The starting design was an antibody Fv directed at peptide methionine sulfoxide reductase MsrB from Spiroplasma. All structures and outcomes here were computed rather than measured, and real binding may differ.

Target sequence: MSNKWKKYDVDELTDLEYEVAINSSTEPPFQNKYWDEKRKGIYVDILSGEPLFISSNKFDSGCGWPSFTRPINDDLINEIEDNSYNMKRIEVRTKNSNIHLGHVFKDGPINDGGLRYCINSASLRFIPIEEMEKEGYSEYIKLVK

Starting design: VH: QVQLQESGPGLVKPSETLSLTCTVSGFSSTVYGIHWVRQAPGKGLEWLGVIDTFGNATYNTPFTSRLTISVDTSKNQFSLKLSSVTAADTAVYYCARLITKNGAHWGQGTLVTVSS VL: EIVLTQSPDFQSVTPKEKVTITCRASQSILIFLHWYQQKPDQSPKLLIKHISKLVSGIPSRFSGSGSGTDFTLTINSLEAEDAATYYCQQHYTRRWTFGQGTKLEIK

Co-folded model of the target and the binder:
Amino acid sequence: MSNKWKKYDVDELTDLEYEVAINSSTEPPFQNKYWDEKRKGIYVDILSGEPLFISSNKFDSGCGWPSFTRPINDDLINEIEDNSYNMKRIEVRTKNSNIHLGHVFKDGPINDGGLRYCINSASLRFIPIEEMEKEGYSEYIKLVK
Amino acid sequence: QVQLQESGPGLVKPSETLSLTCTVSGFSSTVYGIHWVRQAPGKGLEWLGVIDTFGNATYNTPFTSRLTISVDTSKNQFSLKLSSVTAADTAVYYCARLITKNGAHWGQGTLVTVSS
Amino acid sequence: EIVLTQSPDFQSVTPKEKVTITCRASQSILIFLHWYQQKPDQSPKLLIKHISKLVSGIPSRFSGSGSGTDFTLTINSLEAEDAATYYCQQHYTRRWTFGQGTKLEIK
Repeated sequence: MSNKWKKYDVDELTDLEYEVAINSSTEPPFQNKYWDEKRKGIYVDILSGEPLFISSNKFDSGCGWPSFTRPINDDLINEIEDNSYNMKRIEVRTKNSNIHLGHVFKDGPINDGGLRYCINSASLRFIPIEEMEKEGYSEYIKLVK
Repeated sequence: QVQLQESGPGLVKPSETLSLTCTVSGFSSTVYGIHWVRQAPGKGLEWLGVIDTFGNATYNTPFTSRLTISVDTSKNQFSLKLSSVTAADTAVYYCARLITKNGAHWGQGTLVTVSS
Repeated sequence: EIVLTQSPDFQSVTPKEKVTITCRASQSILIFLHWYQQKPDQSPKLLIKHISKLVSGIPSRFSGSGSGTDFTLTINSLEAEDAATYYCQQHYTRRWTFGQGTKLEIK
């Protein structure tokens, strides 16, 4: 009743989903569910179902993971300095479920704000536009062109 | 099943480098991370750092100048090197991993004593 | 750094009593709290994952509860074999931290 989006328990995650979303690992490039996903739809938090990214903001970056120019709502994302390898990267995590998403970089398309959100597929669940209404995402259909 | 086994010398002289290996077996995935934790005699658990199979490492702040954690995926081995050791580095050293259904896997630990 | 503070540091207990150990986090850690038992000369043993989920093979007298910043490990009807040191652990970030430990001894 409370939340119209389907939620998953941490124990329902596959080992890969757990390792990426919970343990903050990175899945292999070009060997993940959504790097080449072209359908119109919405990408939601694998645990909470919270809307995170839409297909309209997805682009082919060549990096081997799904890439987005921006999240649906910046308030849903925490940015954290990640100084691994003596390099500064900015980790992105969801605010409400604290799952690891990936990293944000400043080498994205200039005409779309210059940002690239490089996101692990294992932290996302994709819902195609034709299923968005029955899955409780009707209000986001207008954002998916 | 996944098993973790620490190995290395039991005795290290002060000012030298402590070197340990964690060997992982029973792979279910090529993507995982291994944590290192130590425990001085009679003391609590102290997290040292973590590294994943891509080599992304994060270190506990007090150890950043002395600690290196590395991975050799071809050998299923994770290594820890702690330089300039003193008696304060005497501890049981563990490698550990969290997974969803089993919760946590810890090695049996290996005692390293720093003494001349 | 996320600090976990356990209470008490030490407790001498009588068999069959109910024992409560608390763990307080310096910030919300949502569900990312584990409880371990450690006996002398052994590696830590996971008892409770994610606040309240009992690990397979752990006796049902152990339970966990709490949310956000305040967490409790409960042992209903203590047994002699439960004499050990207990740790809470957060994995809200890759930088794990542990509570300082709570040692239980049998009177």

Numbering runs sequentially along each chain. Binder residues carry VH or VL, and unprefixed residues belong to the target.

The Fv sat over the target helix bearing Y18, E19, I22 and N23. The backbones of VH G33 and VH L98 hydrogen-bonded to E19 and N23, respectively, while CDR-H2 reached T26, E27 and Y85. VL K49 and VL K53 paired with the acidic D9/D11 patch, VL H50 lay against V10 and Y18, and CDR-L1 and CDR-L3 met the loop around N98.

## Mutant 1

VH N56->D with VH T100->I was predicted to be very harmful. In the baseline, VH N56 had packed against and hydrogen-bonded to Y85, and VH T100 had bonded to the V10 backbone while resting on Y18. The mutant could not be placed reliably. Losing a hydroxyl or adding a charge may have been responsible.

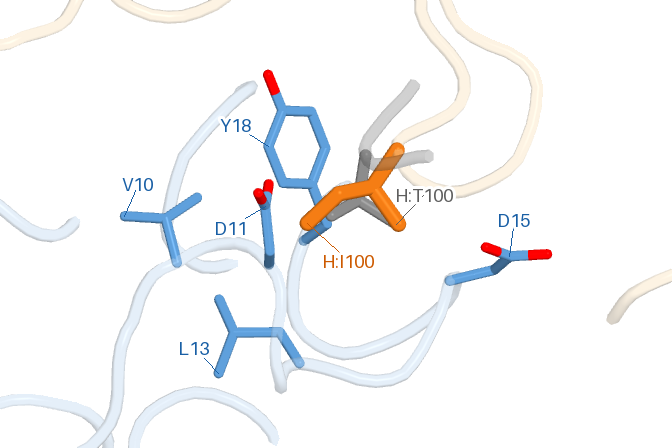
VH T100->I near target V10, D11 and Y18, with the old side chain gray, the new one orange and target residues blue. Dashes in these pictures mark polar contacts in a single prediction; the text follows the consensus of the predictions, so the two can differ.

## Mutant 2

The calculation disfavored VH I99->L with VL Y92->I. In CDR-L3, isoleucine still touched N98 but lacked the backbone hydrogen bond that tyrosine had made. VH position 99 lost its faint contact with Y18, and neighboring VH L98 lost its bond to N23. New contacts to S25 and the N23 backbone apparently did not compensate.

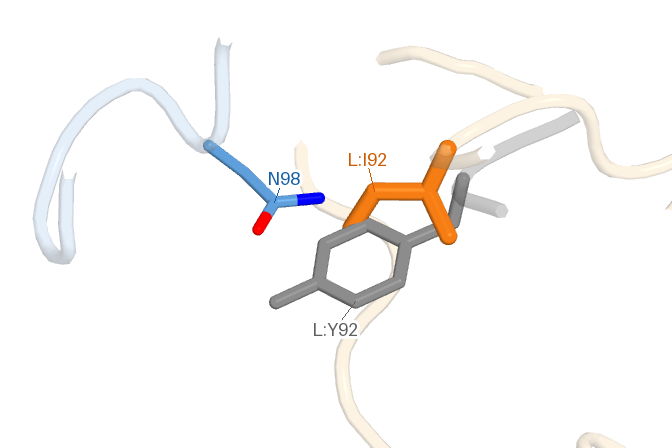
VL Y92->I beside target N98.

## Mutant 3

With VH G33->Q, VH L98->V, VH K101->E and VL K49->E, the modelled interface deteriorated sharply. No dependable pose emerged. Both lysines had been near D11, with VL K49 forming a salt bridge, so glutamates there plausibly repelled it. Glutamine might also have crowded E19.

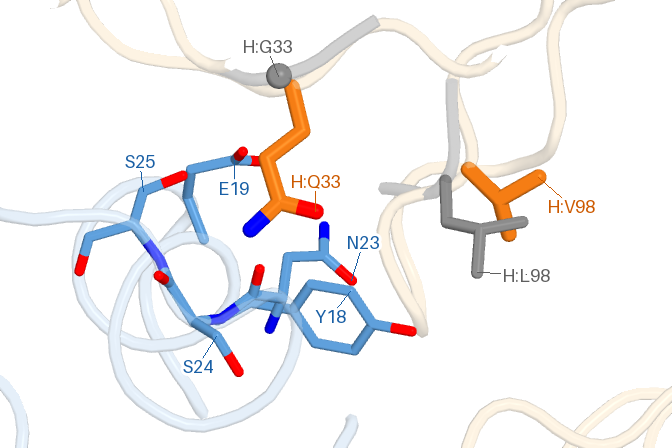
VH G33->Q and VH L98->V laid onto the baseline pose, near target Y18, E19 and N23.

## Mutant 4

VH F54->I with VL Y92->F was predicted to be harmless but offered no gain, and was not kept. In CDR-H2, isoleucine retained T26 and reached W65 while giving up E27 and Y85. VL F92 preserved both the packing and the backbone bond to N98, suggesting that the tyrosine hydroxyl was dispensable.

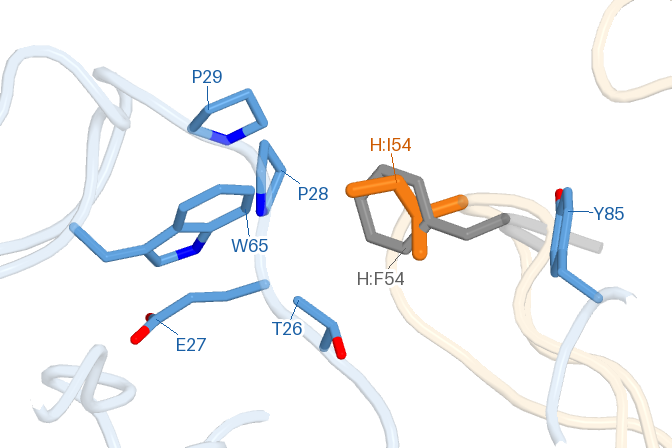
VH F54->I among target T26, E27, W65 and Y85.

## Mutant 5

VH T100->L with VL K49->Y was strongly disfavored. The resulting pose was too uncertain to assign contacts. Leucine had no hydroxyl to offer the V10 backbone, and tyrosine could not reproduce the framework lysine's salt bridge to D11, so either mutation could have contributed.

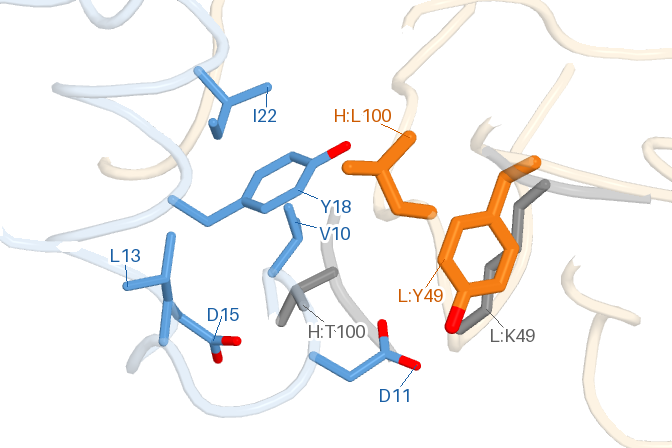
VH T100->L and VL K49->Y superimposed on the baseline pose, with target V10, D11 and Y18.

## Mutant 6

Combining VH N56->H, VH L98->F, VH T100->V and VL R94->K was predicted to do substantial harm. Histidine preserved the interactions with Y85. In CDR-H3, VH F98 and VH V100 both leaned on Y18, but the hydrogen bonds to N23 and V10 disappeared. VL K94 only grazed S24, where arginine had packed. Nonpolar contact with Y18 seemed a poor substitute for those bonds.

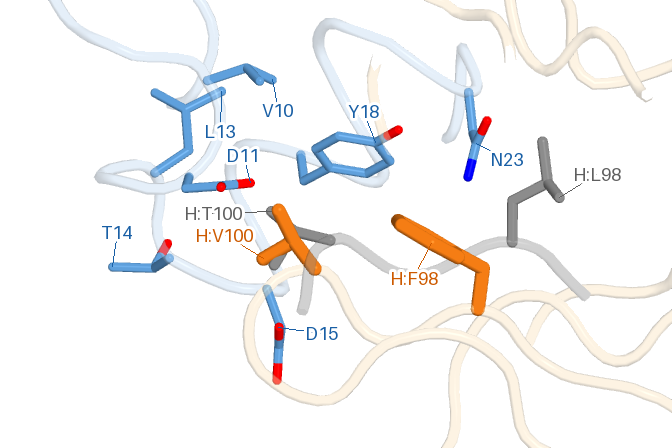
VH T100->V and VH L98->F near target V10, Y18 and N23.

## Mutant 7

VH Y32->F with VL W96->Y improved the modelled interface, and this mutant became the baseline. Direct contacts explained little: VH position 32 still only brushed E19 and S25, and VL Y96 came just within reach of N23.

The clearer shifts were in CDR-H3. VH I99 packed against Y18 and took over the backbone bond to N23 from VH L98, while VH K101 bonded to the L13 backbone. VH T100 was left with only marginal contact. The smaller rings may have let the loops settle differently, though neither mutation was tested alone.

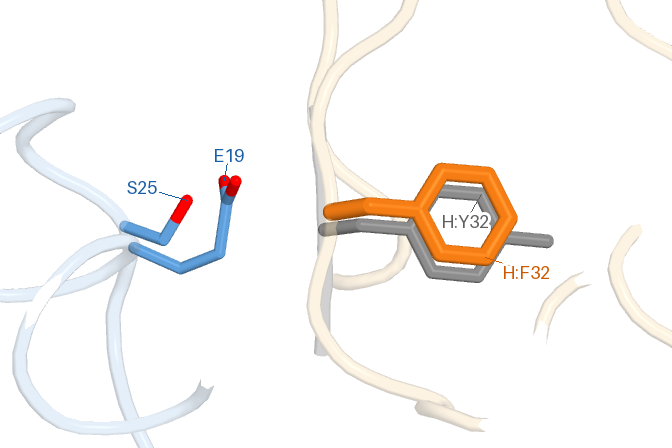
VH Y32->F beside target E19 and S25.

## Mutant 8

The set VH T100->L, VH K101->V, VL H50->W and VL K53->S was heavily disfavored against the new baseline, and yielded no trustworthy pose. VH K101 had bonded to the L13 backbone, VL H50 had bonded to Y18, and VL K53 had formed salt bridges with D9 and D11. Removing these polar groups, including positive charges beside an acidic patch, was a likely cause.

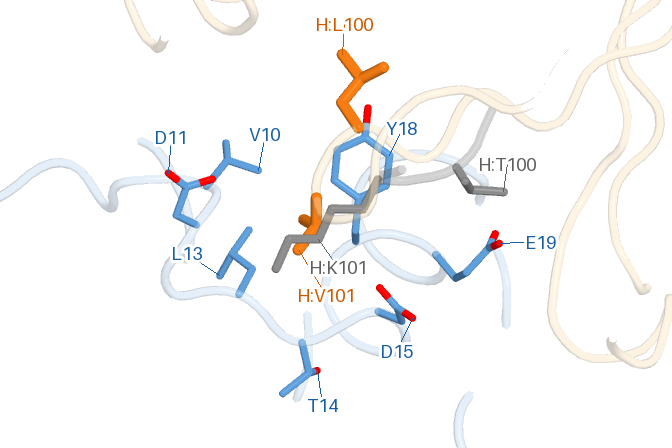
VH K101->V and VH T100->L near target L13, D15 and Y18.

## Mutant 9

VH S29->L, VH G33->T, VH G55->A and VL I31->F were together predicted to be helpful, and all were carried forward. In CDR-H1, glycine had by then been barely in contact with E19. Threonine hydrogen-bonded to it through both backbone and side chain, and also packed against N23. In CDR-L1, the larger VL F31 covered V10 and I22, whereas isoleucine had only skimmed V10.

VH F32 and VH T53 gained bonds to S25, although VH R97 lost a salt bridge to E19. VH L29 and VH A55 added no contacts, making VH T33 and VL F31 the likelier contributors, but their effects were not separated.

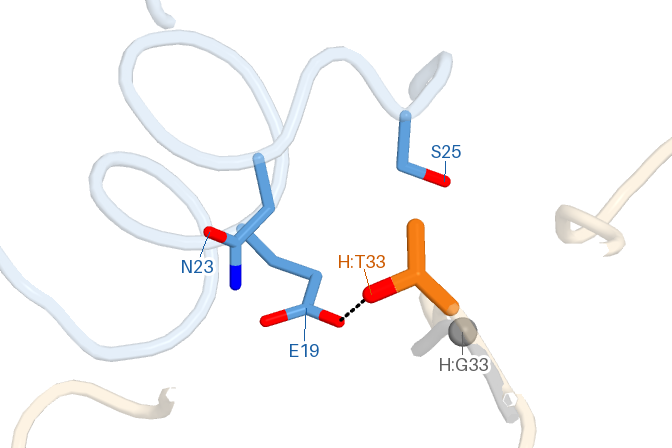
VH G33->T with target E19, N23 and S25.

## Mutant 10

After VH T33->S and VL F32->Q, the modelled interface deteriorated greatly. Serine bonded to S25 instead of E19 and no longer packed against N23, while VH F32 and VH T53 lost their own bonds to S25. VL Q32 stayed against N98 and added a hydrogen bond. Threonine's methyl group may have helped orient its hydroxyl toward E19, though losing the VL aromatic ring could also have mattered.

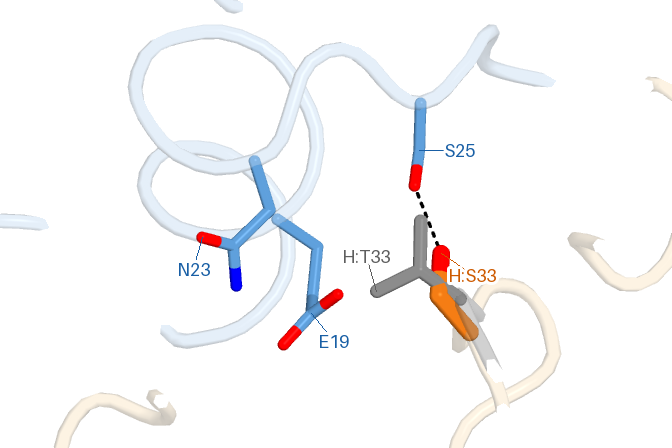
VH T33->S with target E19, N23 and S25.

## Mutant 11

The calculation was indifferent to VL R94->K with the reversion VL Y96->W, so the baseline stood. Arginine had bridged D82 and E91, and lysine held only D82. Tryptophan made no lasting contact. VH K101 let go of L13, but VH T33 gained a bond to N23 and VH R97 regained E19, perhaps balancing the losses.

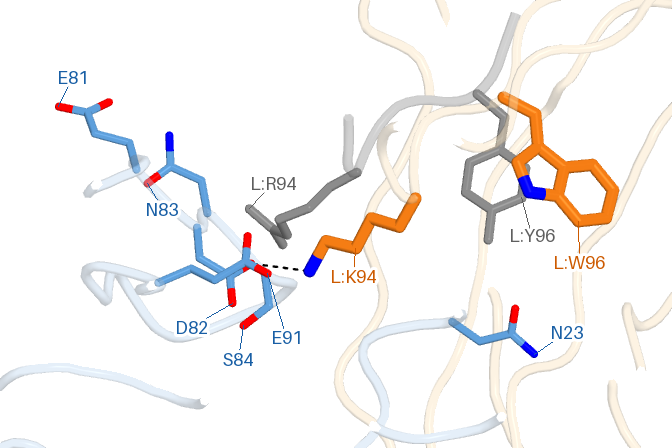
VL R94->K and VL Y96->W near target N23, D82 and E91.

## Mutant 12

VL L30->K with VL Y92->R was predicted to be harmful. Lysine exchanged leucine's packing against S97 and N98 for a bond to the N96 backbone, while VL R92 kept the existing interactions with N98. Across the interface, VH F32 and VH T33 lost their backbone bonds to S25 and E19, suggesting that the whole Fv had shifted.

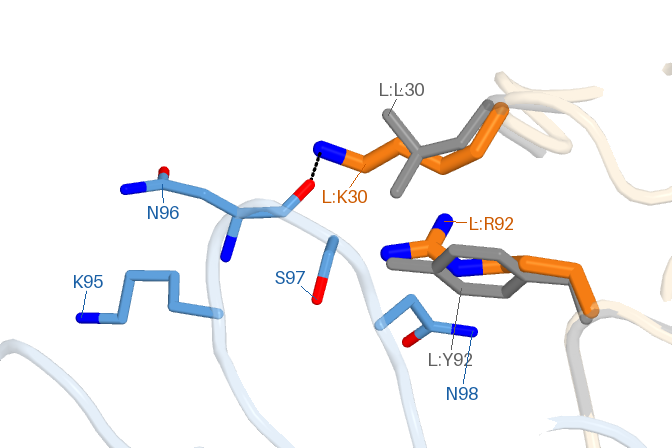
VL L30->K and VL Y92->R beside target N96, S97 and N98.

## Mutant 13

VL L30->H with VL H50->L caused a large deterioration in the modelled interface. VL H30 bonded to N98 but left S97. In CDR-L2, histidine had lain against V10 and Y18 and hydrogen-bonded to the latter, whereas leucine, unable to make that bond, scarcely reached either. The CDR-H1 backbone bonds to E19 and S25 were again lost, which probably added to the cost.

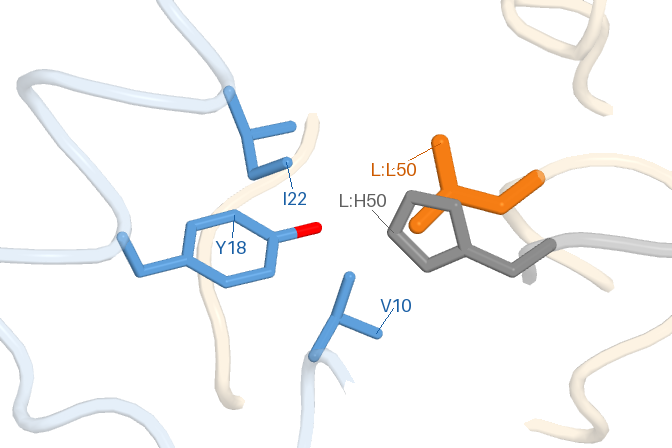
VL H50->L near target V10, Y18 and I22.

## Mutant 14

VH V31->G, VH F32->L, VH N56->Y and VL H91->V were disfavored as a group. Glycine gave up packing against L16 and E19, although its backbone took over the S25 bond from VH position 32. VH Y56 lay on M87 and R89 rather than Y85. VL V91 could not supply histidine's hydrogen bonds to N23 and the I22 backbone, and VH T33 lost its contacts with E19 and N23. A looser fit around the helix was the likely explanation.

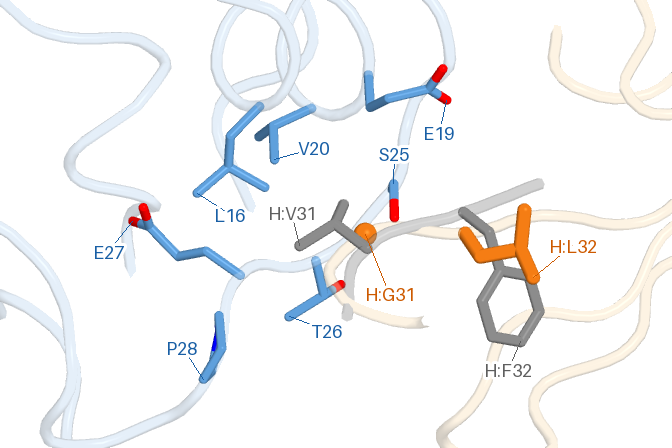
VH V31->G and VH F32->L near target L16, E19 and S25.

## The final design

Mutant 9 was the best overall, and the calculation favored it strongly over the start. It carried VH S29->L, VH Y32->F, VH G33->T, VH G55->A, VL I31->F and VL W96->Y, and its interface was predicted with confidence.

Final design: VH: QVQLQESGPGLVKPSETLSLTCTVSGFSLTVFTIHWVRQAPGKGLEWLGVIDTFANATYNTPFTSRLTISVDTSKNQFSLKLSSVTAADTAVYYCARLITKNGAHWGQGTLVTVSS VL: EIVLTQSPDFQSVTPKEKVTITCRASQSILFFLHWYQQKPDQSPKLLIKHISKLVSGIPSRFSGSGSGTDFTLTINSLEAEDAATYYCQQHYTRRYTFGQGTKLEIK

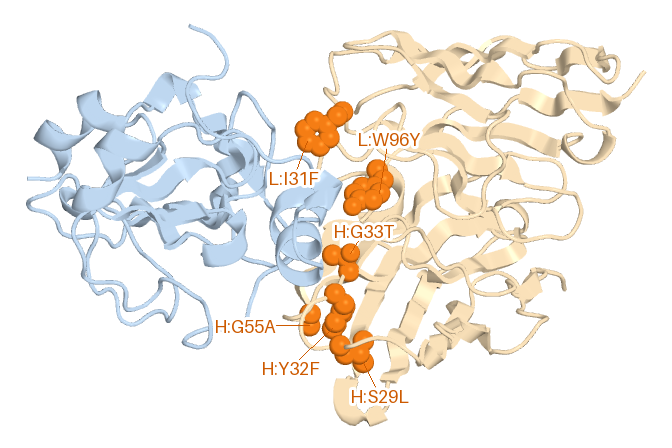
The whole final complex, with the target pale blue, the binder pale orange and side chains that differ from the start as orange spheres.

## What the predictions favored

The predictions favored hydrogen bonds along the target's E19 to S25 stretch, supplied by a small, branched hydroxyl residue at VH T33, a polar ring at VL H91, VH T53, and the backbones of VH F32 and VH I99. Nonpolar side chains flanked these bonds: VH V31 against L16, VH I99 against Y18, and aromatic VL F31 against V10 and I22. VL H50 offered Y18 both packing and a hydrogen bond.

At the edges, the favored design placed positive charges opposite acidic residues, with VL K49 and VL K53 at the D9/D11 patch and VL R94 at D82 and E91. VL L30, VL F32 and VL Y92 packed around N98. Isoleucine at VH 54, phenylalanine at VL 92 and lysine at VL 94 were tolerated in the combinations tried.

The calculation disfavored mutants that removed the lysines near D11, replaced VH T100, VL H50 or VL H91 with more hydrophobic residues, put polar residues at VL 30 or VL 32, or disturbed the CDR-H1 bonds to E19 and S25. Because every mutant combined mutations, these preferences for individual positions remained inferences.